Biochemist: The target is GTP-dependent dephospho-CoA kinase from Pyrobaculum arsenaticum: MTCYKLSRRRDLFAFPYPLTVWRDPPRSVEVVRDFVESYDIRHIYTVGDVVTRNFLEYGLAPTSVAVDEKTRRGIKVEGLGLYKRVIRVNNPPGYITEEAWAAVEEAVEGGVLIKVDGEEDMLSLAFIKLAPPRSVVAYGHYLGALVAIPVDWYRDSILRLFNYLEQCQQKA

The starting binder is an antibody Fv: VH: EVQLLESGGDLVQPGGSLRLSCAASGFTFSSYAMSWVRQAPGKGLEWVSAISGSGGRTNYADSVKGRFTISRDNSQNTLYLQMNSLRVEDTAVYICAKDWVYWYGYFDYWGQGTLVTVSS VL: DIQMTQSPSSLSASVGDRVTITCRASQGISSWLAWFQQKPGKAPKSLIYAASKLQSKVPTQFSGSGSGTDFTLTISSLQPEDFATYYCQQYYDYPYTFGGGTKVEIK

Where does it sit?

Structural biologist: Across helices, loops and strands, including acidic E37, D40 and E109, basic R42 and K84, and the G59 to T63 loop. H: and L: mark the binder's heavy and light chains, each numbered sequentially; target residues have no prefix. All structures and outcomes here are computed, not measured, and real binding may differ.

Biochemist: The first variant makes H:V101A and L:Y96W. The valine rests against P62 and T63, and the tyrosine grazes R42. Should I worry about binding?

Structural biologist: No, it is predicted to improve greatly, making this our reference. Alanine only brushes A61, P62 and T63, and tryptophan grazes R42. Elsewhere, H:S31 gains a hydrogen bond to the G59 backbone and H:R57 a salt bridge to D40, though H:W103 loses its D40 bond. Removing valine's branch may let the loop settle, but neither edit is isolated.

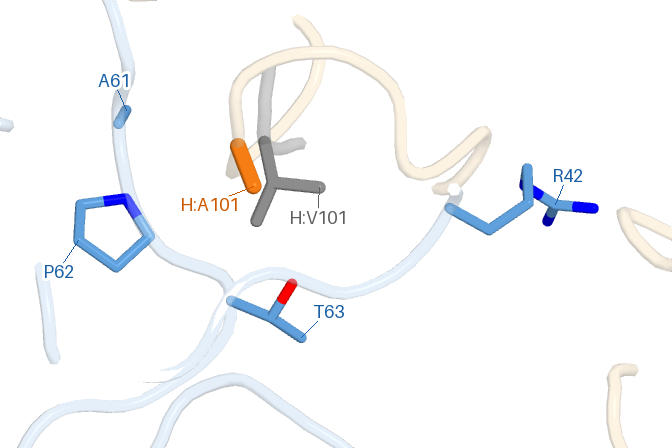
H:V101A near R42, A61, P62 and T63, with the old side chain gray, the new orange and target residues blue. Throughout, dashed lines are the polar contacts of just the one model drawn; the description keeps to bonds found in a majority of the models.

Biochemist: L:Y92 hydrogen-bonds to R42 through its backbone, L:D93 skims R42 and R134, and L:W96 skims R42. True or false: L:Y92D, L:D93S and L:W96Y cost binding.

Structural biologist: False; predicted binding holds, and the reference stays. L:D92 keeps the bond, which probably needs no particular side chain. L:S93 has no steady contact, and L:Y96 still skims R42.

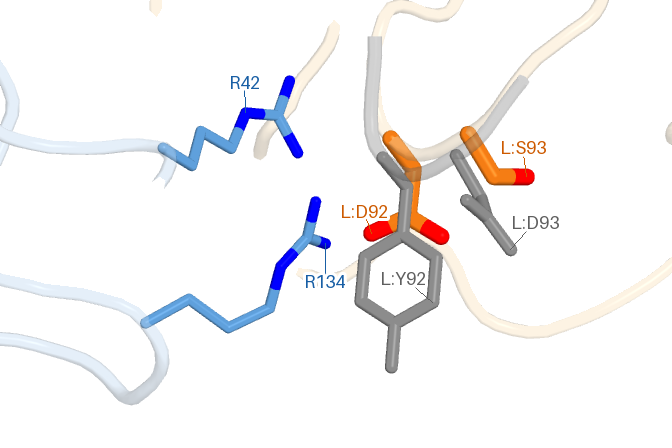
L:Y92D and L:D93S near R42 and R134.

Biochemist: H:A101 brushes A61 through T63, and L:Q55 brushes K84. Do H:A101F and L:Q55E leave binding better or worse?

Structural biologist: Neither, by prediction, so neither is kept. Phenylalanine nestles against P62, T63, L82, Y83 and G111, and glutamate pairs with K84. But H:S31 loses its hydrogen bonds to L56, G59 and A61, perhaps cancelling those gains.

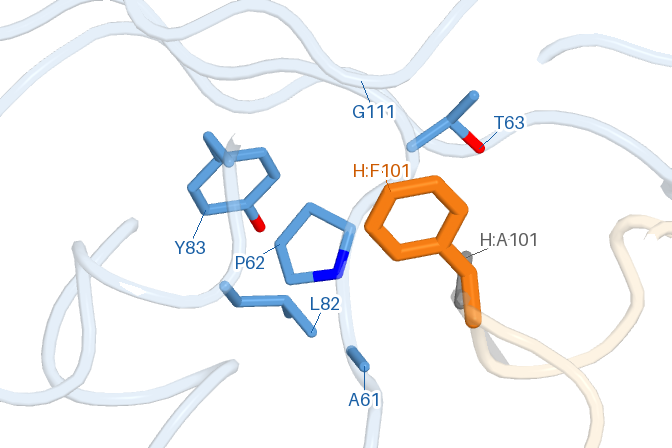
H:A101F with P62, T63, L82, Y83 and G111.

Biochemist: H:A101S and L:W96Y replace light contacts with A61 through T63 and with R42. Could that wreck binding?

Structural biologist: No, modelled binding is about level, and the reference stands. Serine touches as lightly as alanine, suggesting either small residue fits. Tyrosine hydrogen-bonds to R42 without evident benefit.

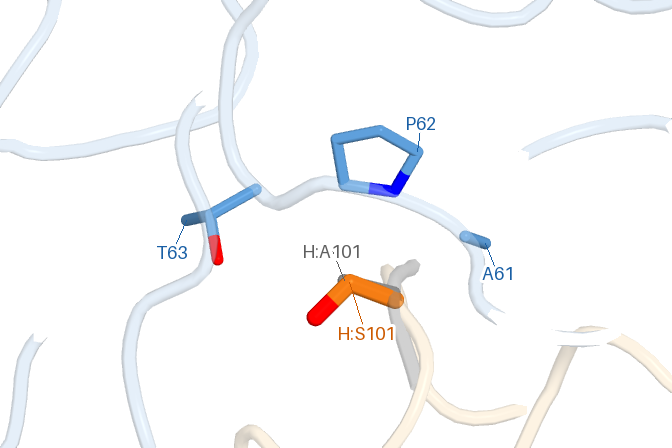
H:A101S beside A61, P62 and T63.

Biochemist: H:K98 just reaches L82, while L:W32 lies against H43 and P132. True or false: H:K98I with L:W32N loses binding.

Structural biologist: True; the predicted loss is large, so both are dropped. Isoleucine makes no steady contact, asparagine only grazes H43 and E109, and H:R57 stops resting against E37 and D40. Losing the aromatic ring may hurt, or replacing the lysine may disturb the base of the heavy chain's third binding loop.

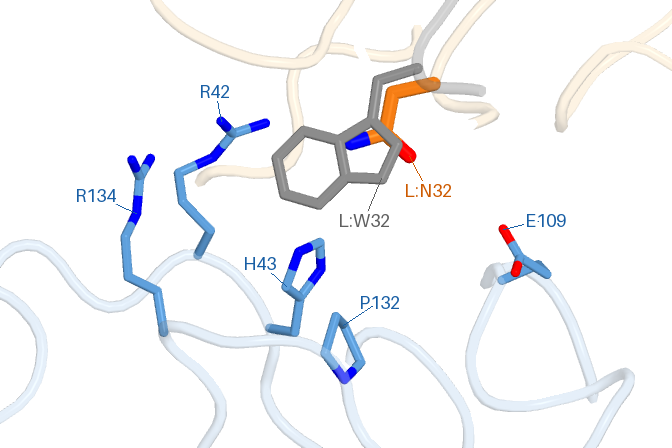
L:W32N with R42, H43, E109, P132 and R134.

Biochemist: L:Q55 grazes K84, L:S56 leans on it, and L:W96 grazes R42. Better or worse with L:Q55E, L:S56D and L:W96Y?

Structural biologist: Computed binding looks about equal, so the reference remains. Each replacement keeps similar contacts, and H:Y109 gains a hydrogen bond to K84. Neither acid forms a salt bridge, which may be why the added charge achieves little.

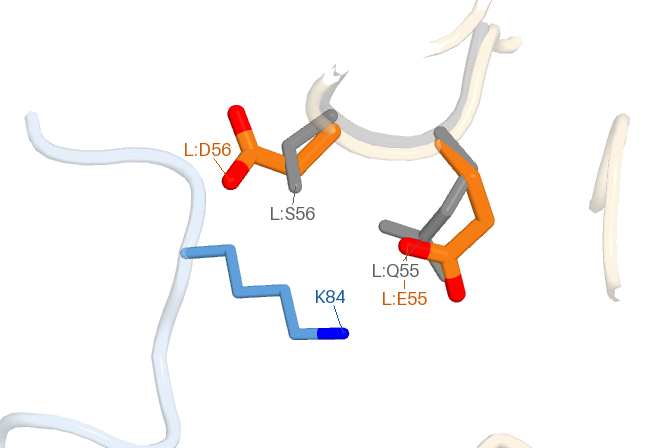
L:S56D and L:Q55E beside K84.

Biochemist: H:W103 and L:Y92 both bond to R42 through their backbones, and L:S56 leans on K84. Should H:W103F, L:S56D and L:Y92N worry me?

Structural biologist: No, binding is expected to improve, and this variant becomes the reference. The L:N92 backbone bonds to both R42 and R134, L:D56 stays against K84, and H:F103 only skims R42. Smaller side chains may ease the fit around the arginines, though no single edit can take credit.

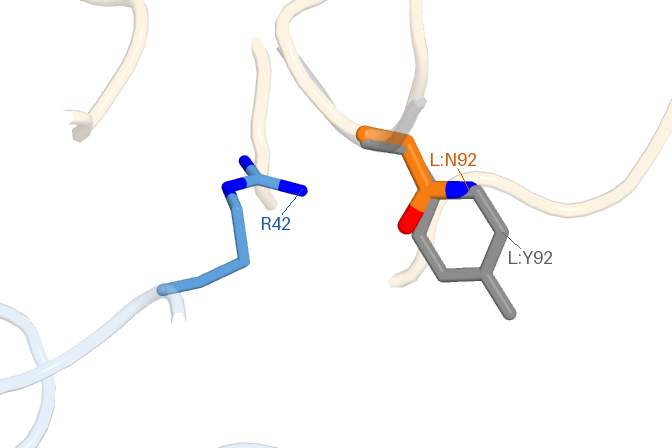
L:Y92N beside R42.

Biochemist: H:A101 still brushes A61 through T63. True or false: H:A101F alone weakens binding.

Structural biologist: False; binding is predicted to hold, and alanine stays. The ring again reaches L82, Y83 and G111 while H:S31 loses its hydrogen bonds. This edit apparently trades one set of contacts for another.

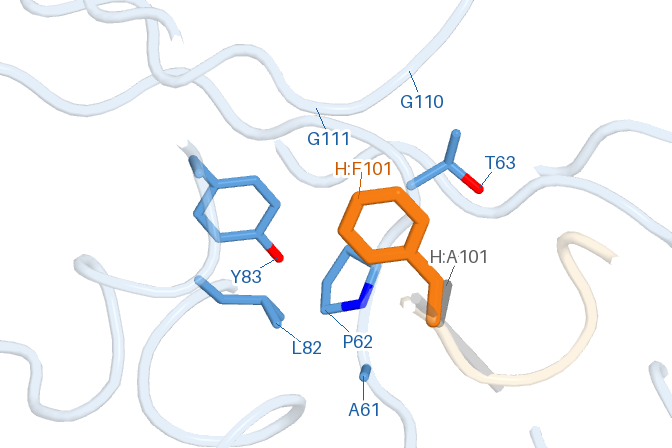
H:A101F among A61, P62, T63, L82, Y83, G110 and G111.

Biochemist: H:R57 lies against E37 and bonds to its backbone, and H:A101 has those same light contacts. Is H:R57K with H:A101F better or worse?

Structural biologist: Neither, in the prediction, so the reference is unchanged. Lysine hardly reaches E37, while phenylalanine makes its broad contacts and H:S52 settles against E37. The arginine's hold seems dispensable here.

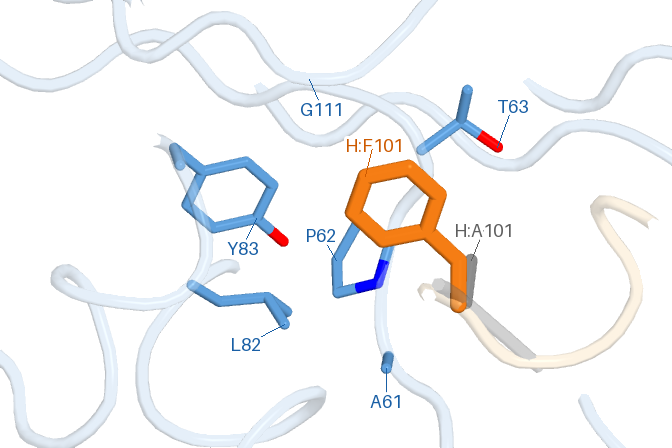
H:A101F near P62, T63, L82, Y83 and G111.

Biochemist: What about H:A101F, L:Q55E and L:N92Y? Alanine brushes A61 through T63, glutamine has no steady contact, and asparagine's backbone bonds to R42 and R134. Any cause for concern?

Structural biologist: No, predicted binding is similar, and the reference stays. Tyrosine preserves those backbone bonds, and glutamate pairs with K84. Phenylalanine's wider contact again comes with lost H:S31 bonds, probably offsetting it.

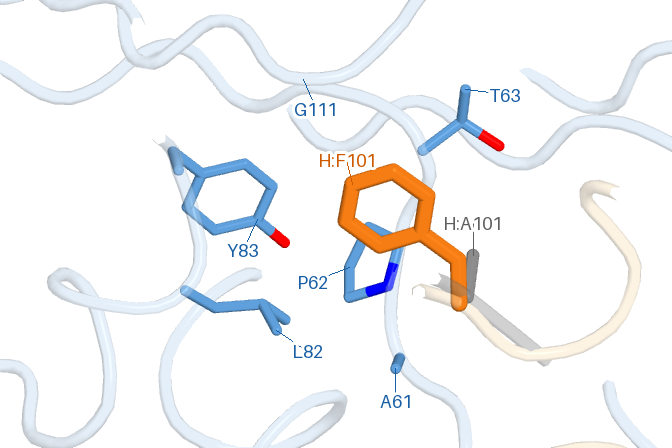
H:A101F alongside A61, P62, T63, L82, Y83 and G111.

Biochemist: Neither H:N59 nor L:Q55 steadily touches the target. True or false: H:N59Y with L:Q55E costs binding.

Structural biologist: True; modelled binding falls, and the variant is set aside. Neither new residue makes steady contact, and bonds appear elsewhere to K84 and R85, so contacts don't explain it. Since other variants tolerate L:Q55E, H:N59Y is the likelier, unproven, cause.

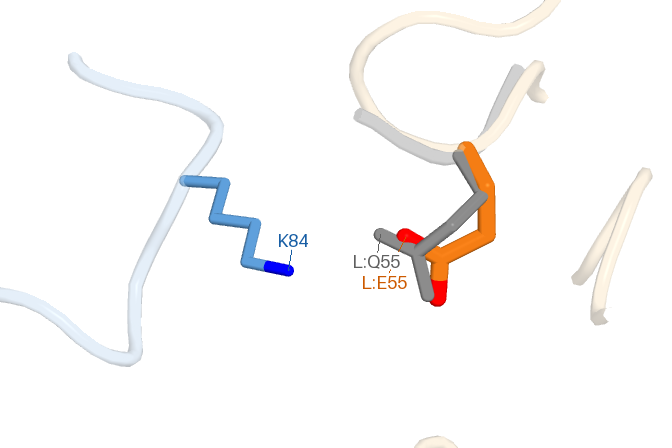
L:Q55E with K84.

Biochemist: H:T28 grazes L56, E57 and E78. H:Y104 rests on H43 and T63 and bonds to the E109 backbone, while L:W32 covers H43, E109 and P132. Better or worse with H:T28H, H:Y104E and L:W32H?

Structural biologist: Better, by prediction, and this becomes the reference. H:H28 lies against L56 and E57 and bonds to the E78 backbone. H:E104 hydrogen-bonds to H43 and T63, and through its backbone to R42. L:H32 merely grazes H43. Glutamate plausibly suits its polar neighbours as a hydrogen-bond acceptor, but the edits' contributions can't be separated.

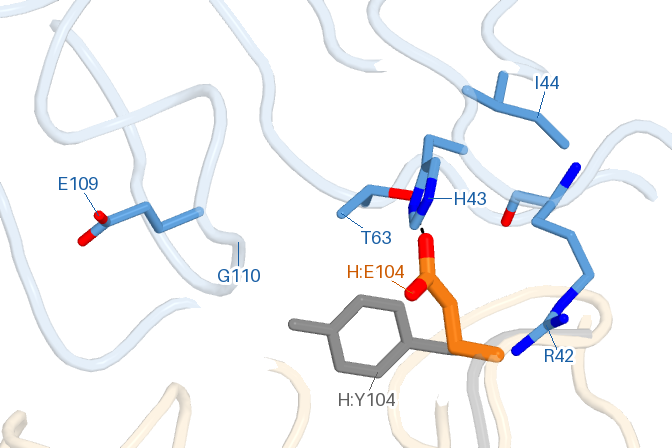
H:Y104E with R42, H43, T63 and E109.

Biochemist: L:K53 bonds to the E106 backbone and forms a salt bridge with E109; L:D56 leans on K84. Should I fear L:K53E with L:D56E?

Structural biologist: Yes, binding is predicted to worsen, so neither is kept. L:E53 pairs with R85 and L:E56 still meets K84, but H:H28 loses its fit against L56 and E57. Repulsion between L:E53 and the acidic E106 and E109 may outweigh the new pairing.

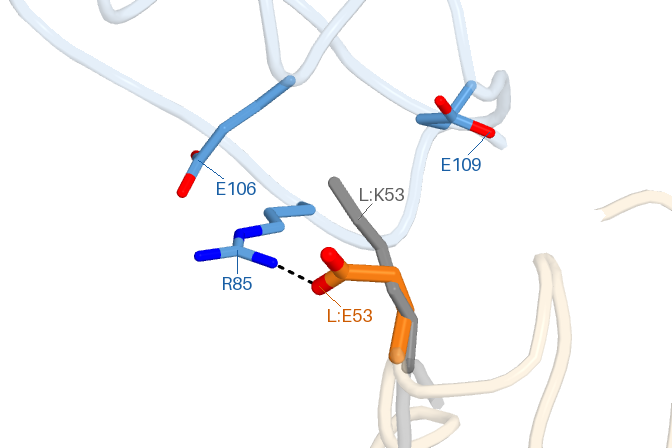
L:K53E near R85, E106 and E109.

Biochemist: True or false: L:K53N, replacing that same partner of E106 and E109, sacrifices binding.

Structural biologist: False; computed binding is retained, and the reference stands. Asparagine only brushes both glutamates, while H:Y109 gains a bond to K84. The salt bridge seems optional, so avoiding negative charge may matter more here.

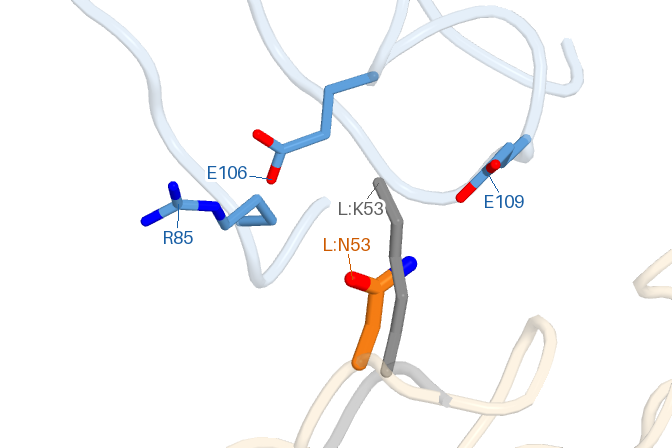
L:K53N near R85, E106 and E109.

Biochemist: Which design is best overall?

Structural biologist: The one carrying H:T28H, H:V101A, H:W103F, H:Y104E, L:W32H, L:S56D, L:Y92N and L:Y96W, predicted to bind far better than the start: VH: EVQLLESGGDLVQPGGSLRLSCAASGFHFSSYAMSWVRQAPGKGLEWVSAISGSGGRTNYADSVKGRFTISRDNSQNTLYLQMNSLRVEDTAVYICAKDWAYFEGYFDYWGQGTLVTVSS VL: DIQMTQSPSSLSASVGDRVTITCRASQGISSHLAWFQQKPGKAPKSLIYAASKLQDKVPTQFSGSGSGTDFTLTISSLQPEDFATYYCQQYNDYPWTFGGGTKVEIK

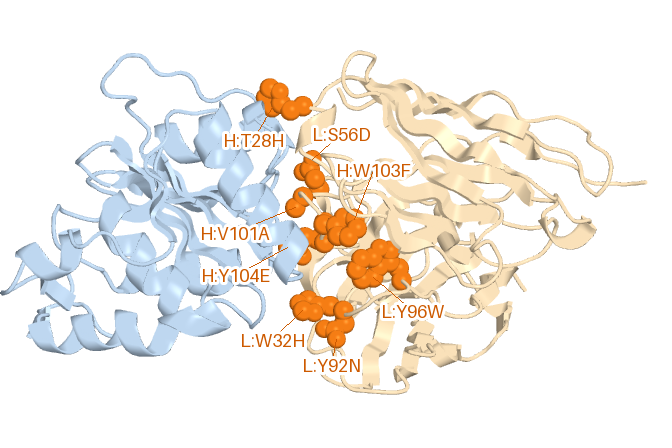
The final complex, with the target pale blue, the binder pale orange and side chains that differ from the start as orange spheres.

Biochemist: What does this target want?

Structural biologist: The predictions favor keeping an unedited core: aromatic H:Y102 across R33, V36, E37, I44 and L60, H:Y32 against A61 and L82, and small hydrogen-bonding serines, H:S31 at the G59 loop and H:S52 and H:S54 at E37. R42 is held by backbone bonds from both chains and by acidic L:D93.

They also favor alanine at H:101, where serine and phenylalanine are tolerated without gain. Histidine at H:28, glutamate at H:104 and phenylalanine at H:103 each belong to a favored combination, and L:53 accepts lysine or neutral asparagine. They disfavor H:K98I with L:W32N most strongly, then H:N59Y with L:Q55E and L:K53E with L:D56E.